Nanobody variants against a bacterial molybdopterin synthase sulfur carrier subunit

The target was the bacterial molybdopterin synthase sulfur carrier subunit: MIVEVRYFAVLRERAGLAAESVETAVGTAAELYDELAARHAFDLPRTLLRVAVNEEFADWSHRLSPGDRIVFIPPVAGG

The starting nanobody, numbered sequentially along its chain like the target, was: QVQLQESGGGLVQAGGSLRLSCAVSGIALSLYITYWYRQAPGKQRELVAIIFDDGLILYADSAKGRFTISRDNTKNTVYLQMDNLKPEDTAVYYCNAGRITTHYWGQGTQVTVSS

Modelled complex:
Amino acid sequence: MIVEVRYFAVLRERAGLAAESVETAVGTAAELYDELAARHAFDLPRTLLRVAVNEEFADWSHRLSPGDRIVFIPPVAGG
Amino acid sequence: QVQLQESGGGLVQAGGSLRLSCAVSGIALSLYITYWYRQAPGKQRELVAIIFDDGLILYADSAKGRFTISRDNTKNTVYLQMDNLKPEDTAVYYCNAGRITTHYWGQGTQVTVSS
């Protein structure tokens, strides 16, 4: 399936791009992050991030649907 | 020197509205991710809304449908329009502007919603 991913802050810097269309066979947002972290060499564990799907915060167990718009939200200091 | 100054808080009855402002100097908000957080007495600080540097907006569940975040880059100011306020919205509201690893906090503005 194809999903749309947007990157911000340190993730955008590490990936070298602001957004990408991702063809993936994985089923959940968590698995998608692990795949993309391996591809882009992200070094932030999911416990430090939040995920949003289609402009709403989601659980990492969210099941992906074709055309989902995914955002990984890096941590805010001091909190 | 970077400063974030919240304003617009106060006492309001349930069902009422307030508009919070976060006036920023020392940085251009168009390059930053801007957040509204709130903290009620005895509770952990919680996220309310985000406006990203490219204009993407996210809301916490507690804010959806009632609060609207916006940014005016010409005034270097972020707003939180709060409608249909409830007593559980009572908190100190903070703005935060962040980029990569650097984050700047305001001092907060008190919002009190009476039943």

Every structure and binding effect described here is a computational prediction, not a measurement.

The first variant changed Asp53 to Glu in the binder's CDR2 and was predicted to underperform the starting design. Asp53 formed a salt bridge with the target's Arg12. The longer Glu kept that bridge and reached target Phe8, while binder Phe52 gained contact with target Val71 and binder His103 hydrogen-bonded to the backbone of target Pro75. These gains did not explain the decline, and Asp53 stayed.

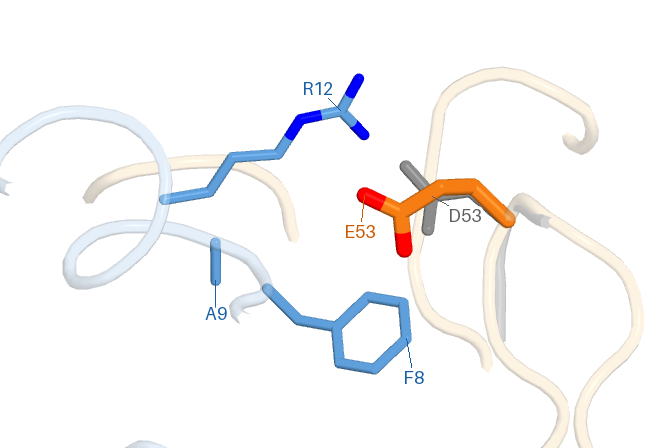
Asp53 to Glu near target Phe8, Ala9 and Arg12, with the old side chain in gray, the new one in orange and target residues in blue. Throughout, dashed lines are the polar contacts of just the one model drawn; the text counts only contacts that most of the models share.

Replacing His103 with Ile in CDR3 was computed to destabilize binding. Both side chains lay against the target's Val76 and Ala77, and the variant added a contact between binder Trp105 and target Gly78. The contacts offered no clear cause, though a flat, polar ring may suit this terminal stretch of the target better than a branched hydrocarbon. His103 was retained.

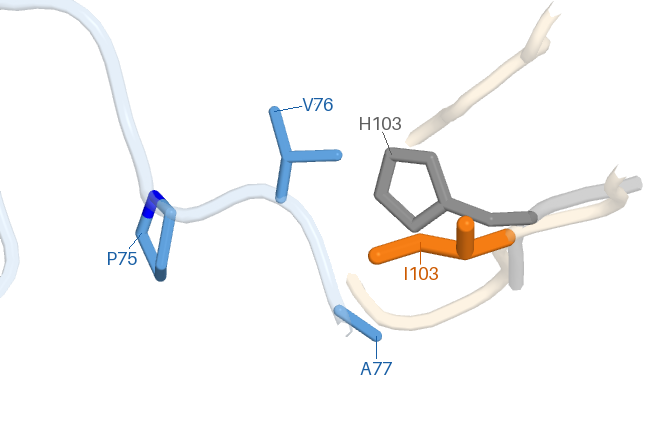
His103 to Ile beside target Pro75, Val76 and Ala77.

Another CDR3 change, Gly98 to Leu, brought an improvement in predicted binding. Glycine had made no lasting contact, whereas leucine reached the target's Ala9 and Pro74, probably filling an empty nonpolar space. Binder Ile100 also gained a backbone-to-backbone hydrogen bond with target Val10, and binder Ile50 and Phe52 picked up target Phe57 and Val71, respectively. This variant became the best design so far.

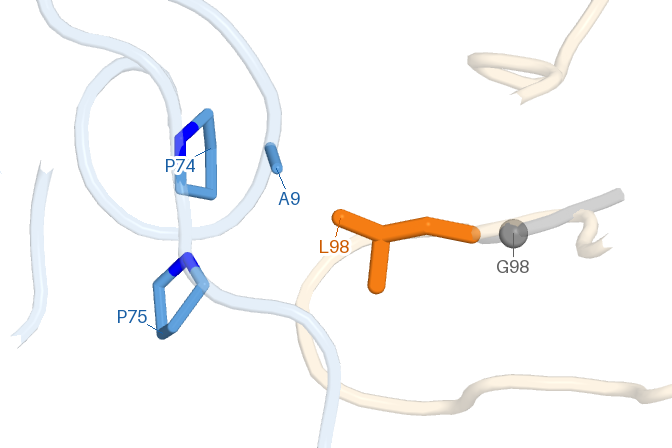
Gly98 to Leu with target Ala9, Pro74 and Pro75.

Together, Tyr35 to Glu, Leu58 to Tyr and Tyr59 to Pro pushed predicted binding sharply downward, leaving no reliable bound structure. In CDR1, Tyr35 had hydrogen-bonded to the backbone of target Pro74 and rested on Val76. In CDR2, Leu58 had nestled among target Ala52, Glu55, Phe57 and Ile73, while Tyr59 only grazed Phe57. A charge beside valine, a bulkier ring or a proline-distorted backbone could each have been responsible. None was kept.

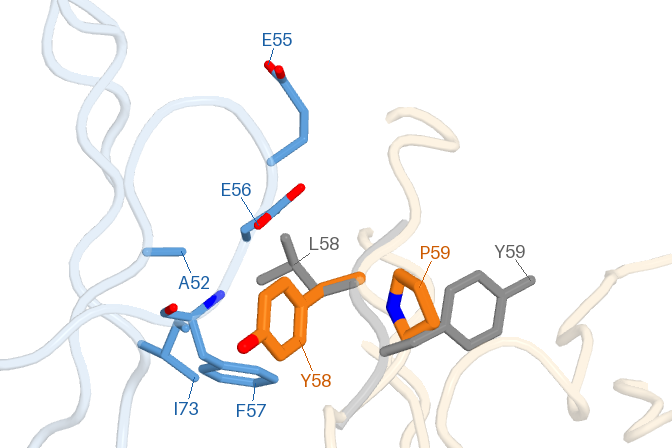
Leu58 to Tyr and Tyr59 to Pro, laid onto the earlier design's pose, with target Ala52, Glu55, Glu56, Phe57 and Ile73.

Changing Ile50 to Gly in CDR2 greatly loosened the binder's modelled grip. Ile50 had leaned against the target's Phe57, and without it no dependable complex emerged. Glycine presumably left a hollow beside that ring and may also have made the binder's strand too flexible. Ile50 stayed.

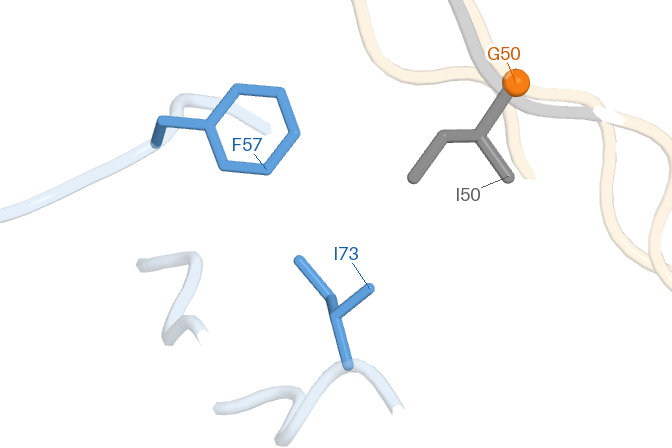
Ile50 to Gly, laid onto the earlier design's pose, with target Phe57 and Ile73.

With Tyr35 changed to Arg, the binder was predicted to fall short of the best design so far. Arginine preserved both the hydrogen bond to the target's Pro74 backbone and the contact with Val76. However, binder Ile50 lost target Phe57, and binder Ile100 lost its backbone bond to target Val10. A long, charged side chain in these nonpolar surroundings may have unsettled the wider interface, and it was not adopted.

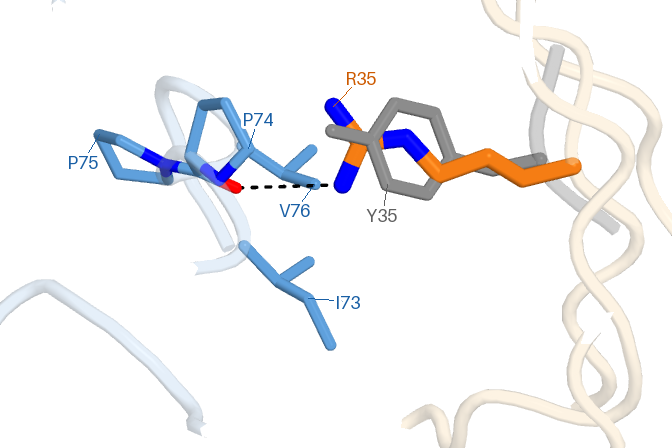
Tyr35 to Arg beside target Ile73, Pro74, Pro75 and Val76.

The replacement of Phe52 with Tyr in CDR2 was strongly destabilizing for predicted binding. Phe52 had sat against the target's Phe8 and Val71, and the variant could not be placed on the target with confidence. Tyrosine adds only a hydroxyl, which suggested that this hydrophobic site had no room or hydrogen-bond partner for it. Phe52 remained.

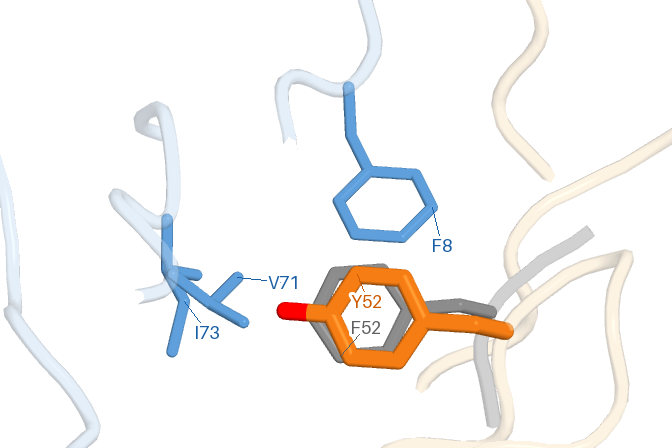
Phe52 to Tyr with target Phe8, Val71 and Ile73.

At the same position, Phe52 to Gly led to a decline in computed binding. Glycine merely brushed the target's Phe8 and gave up Val71, which binder Leu56 contacted instead. The lost nonpolar surface probably accounted for the result, and the variant was set aside. Removing the ring nonetheless cost less than extending it, consistent with a site that tolerates a gap better than crowding or a buried polar group.

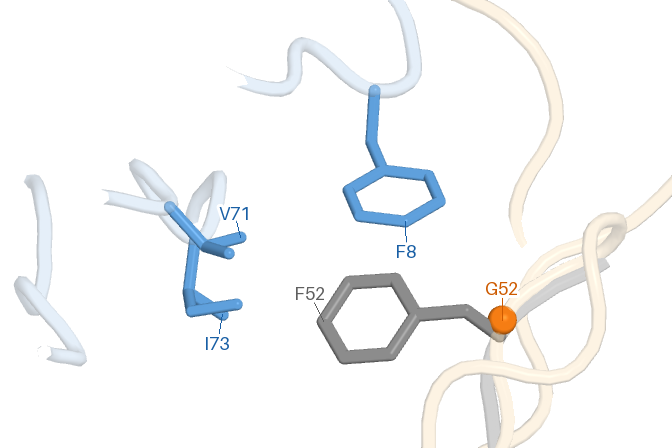
Phe52 to Gly with target Phe8, Val71 and Ile73.

Combining Ile33 to Thr, Tyr35 to Arg and Asp54 to Tyr drove predicted binding far down, with no trustworthy pose. Ile33 in CDR1 had touched the target's Phe8 and Pro74, and Asp54 in CDR2 had paired with Arg6 while lying against Phe8. Arg35 alone had been less damaging, so the more polar Thr33, the loss of the acid at 54, or both likely added to the harm. All were discarded.

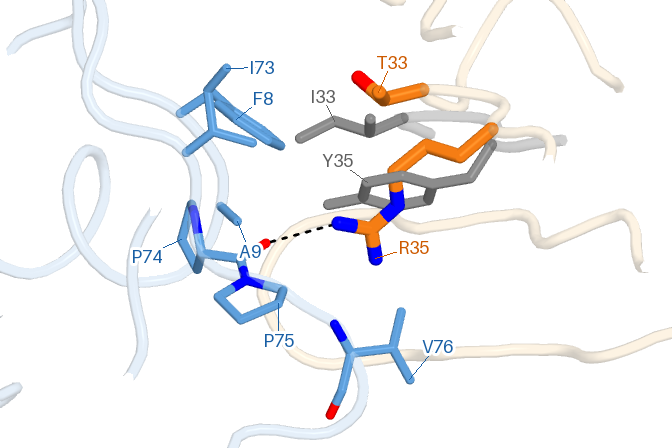
Tyr35 to Arg and Ile33 to Thr with target Phe8, Ala9, Ile73, Pro74, Pro75 and Val76.

The binder was next altered by Thr34 to Val, Phe52 to Leu and Leu56 to Val, and its predicted hold weakened. Position 34 in CDR1 made no steady contact either way. Leu52 kept target Phe8 but traded Val71 for Ile73. In CDR2, Leu56 had covered target Arg6 and Phe8, whereas the shorter Val only skimmed Arg6 and Glu55. Binder Asp53 gained target Phe8 and binder Leu58 gained Glu56, but Ile100 lost its packing against target Val10. Shrinking two neighboring side chains may have left the patch underfilled, and the variant was dropped.

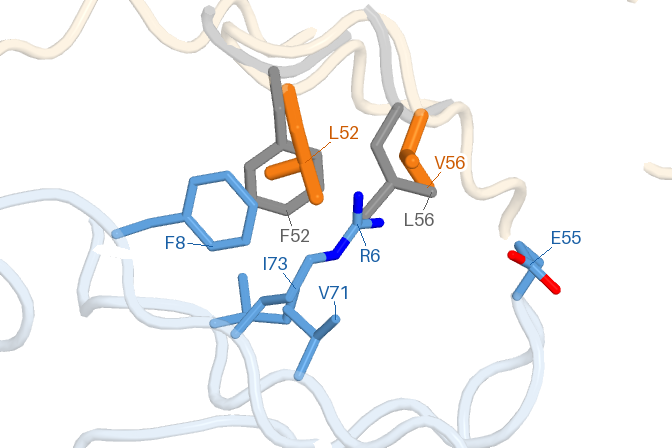
Phe52 to Leu and Leu56 to Val with target Arg6, Phe8, Glu55, Val71 and Ile73.

A variant carrying Asp54 to Ser, Leu56 to Tyr and Leu98 to Gln was predicted to perform far below the best design so far, and yielded no credible complex. Serine could not replace the salt bridge to the target's Arg6, tyrosine added bulk where Leu56 had met Arg6 and Phe8, and glutamine put an amide where Leu98 had met Ala9 and Pro74. Any of these could have contributed, and none was carried forward.

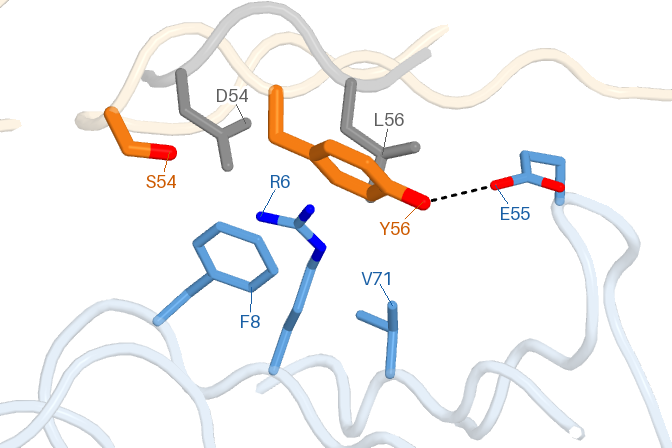
Leu56 to Tyr and Asp54 to Ser with target Arg6, Phe8, Glu55 and Val71.

The combination of Leu29 to Val, Tyr32 to Leu and Phe52 to Leu was roughly neutral for computed binding. The CDR1 positions stayed clear of the target, and Leu52 held target Phe8 but not Val71. Binder Leu56 exchanged target Phe8 for Glu55, binder Leu58 gained Glu56, and binder Ile100 lost its packing against Val10. Leucine therefore seemed tolerable at 52, hinting that Val34 or Val56 had contributed to the earlier decline. The best design so far was unchanged.

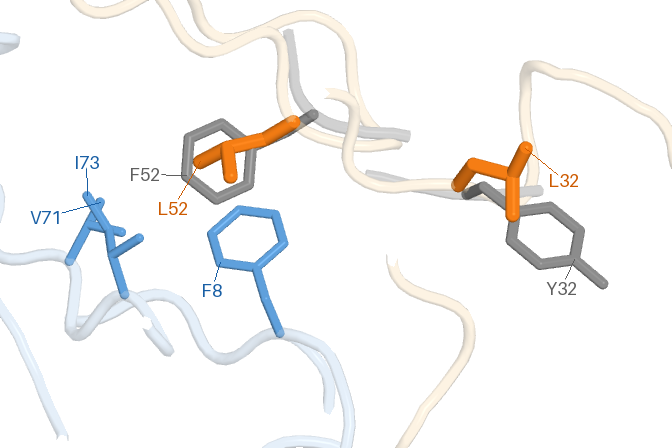
Phe52 to Leu and Tyr32 to Leu with target Phe8, Val71 and Ile73.

Introducing Ile33 to Gln, Leu58 to Arg and Tyr59 to Arg produced a large decline in predicted binding and no convincing bound arrangement. Ile33 had contacted the target's Phe8 and Pro74, Leu58 had occupied the site around Phe57 and Ile73, and Tyr59 had been peripheral. Although target Glu55 and Glu56 lay nearby, placing polar and charged groups on hydrophobic surfaces probably outweighed any attraction. The effects could not be separated, and the variant was rejected.

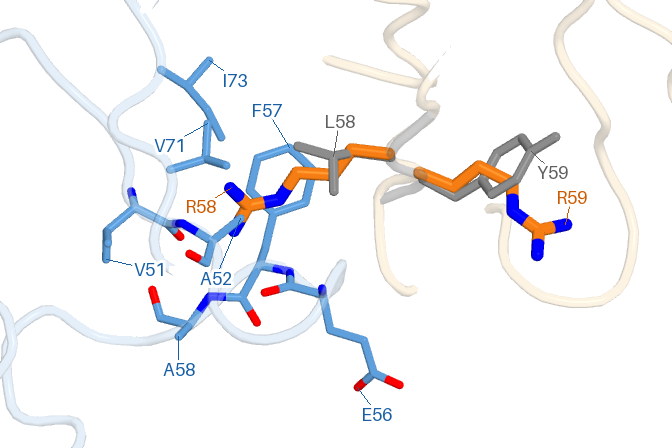
Leu58 to Arg and Tyr59 to Arg, laid onto the earlier design's pose, with target Ala52, Glu56, Phe57 and Ile73.

On its own, Leu58 to Tyr sent predicted binding steeply downward, again without a reliable pose. The space among the target's Ala52, Glu55, Phe57 and Ile73 apparently suited a compact aliphatic side chain better than a long, polar-tipped ring. This replacement could thus have sufficed to undo the earlier variant containing Glu35 and Pro59, leaving those two unjudged. Leu58 stayed.

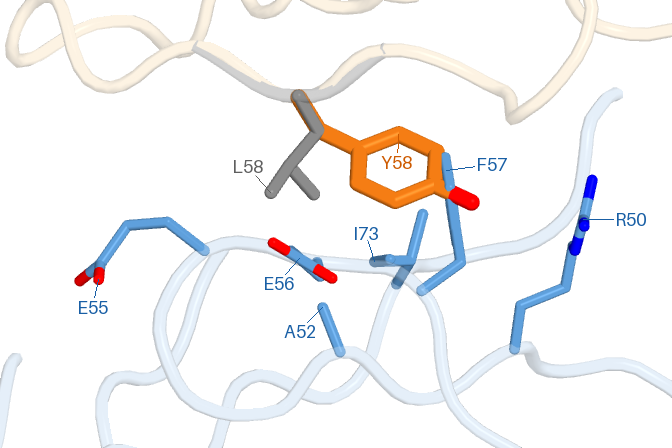
Leu58 to Tyr, laid onto the earlier design's pose, with target Ala52, Glu55, Phe57 and Ile73.

Altering the binder by Leu29 to Ala, Asp53 to Glu and Tyr59 to Met tightened its modelled grip. Glu53 gave up the salt bridge to target Arg12, instead lying against Phe8 and hydrogen-bonding to the backbone of Ala9. Ala29 stayed off the target, Met59 grazed target Phe57 as tyrosine had, and binder Trp105 lost target Val76. Glu53 alone had been unfavorable before Leu98 was present, so its value may depend on context, or the gain may have come from the other replacements. All three entered the best design so far.

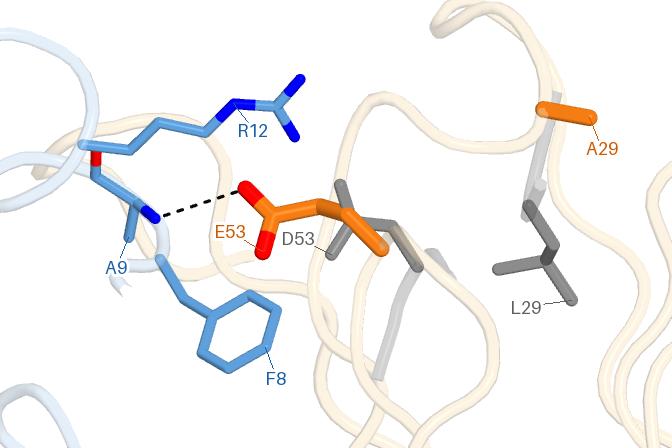
Asp53 to Glu and Leu29 to Ala with target Phe8, Ala9 and Arg12.

With Tyr35 changed to Ile, the binder was predicted to outperform the best design so far. Isoleucine kept the contact with the target's Val76 but could not hydrogen-bond to the Pro74 backbone, and binder Leu58 gained target Glu56. Since arginine had kept that bond and fared worse, a snug nonpolar fit seemed to matter more here than the bond did. Ile35 was kept.

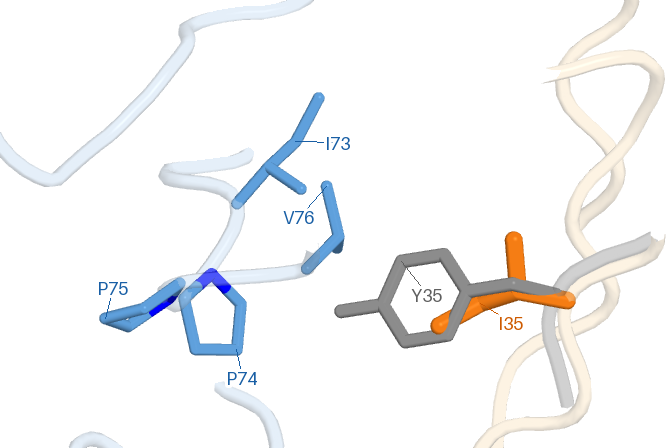
Tyr35 to Ile beside target Ile73, Pro74, Pro75 and Val76.

This was the best design overall, with a confidently modelled interface and far better predicted binding than the start. It carried Leu29 to Ala, Tyr35 to Ile, Asp53 to Glu, Tyr59 to Met and Gly98 to Leu: QVQLQESGGGLVQAGGSLRLSCAVSGIAASLYITIWYRQAPGKQRELVAIIFEDGLILMADSAKGRFTISRDNTKNTVYLQMDNLKPEDTAVYYCNALRITTHYWGQGTQVTVSS

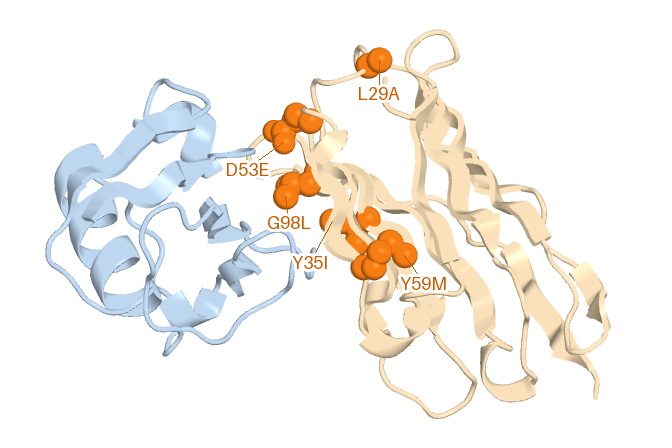
The final complex, with the target in pale blue, the binder in pale orange and side chains that differ from the start as orange spheres.

The predictions favored close-fitting nonpolar side chains across this interface: binder Ile50 and Leu58 at target Phe57, Phe52 or possibly Leu at target Phe8, Leu98 at target Ala9 and Pro74, and Ile35 at target Val76. His103 was preferred to Ile along the target's tail. Binder Ile33, Leu56 and Asp54, the salt-bridge partner of target Arg6, also appeared worth preserving, although they were changed only in combinations. The bridge to target Arg12 seemed dispensable. The predictions argued against tyrosine at 52 or 58, glycine at 50 or 52, and arginine at 35, and more tentatively against polar side chains at 33 or 98.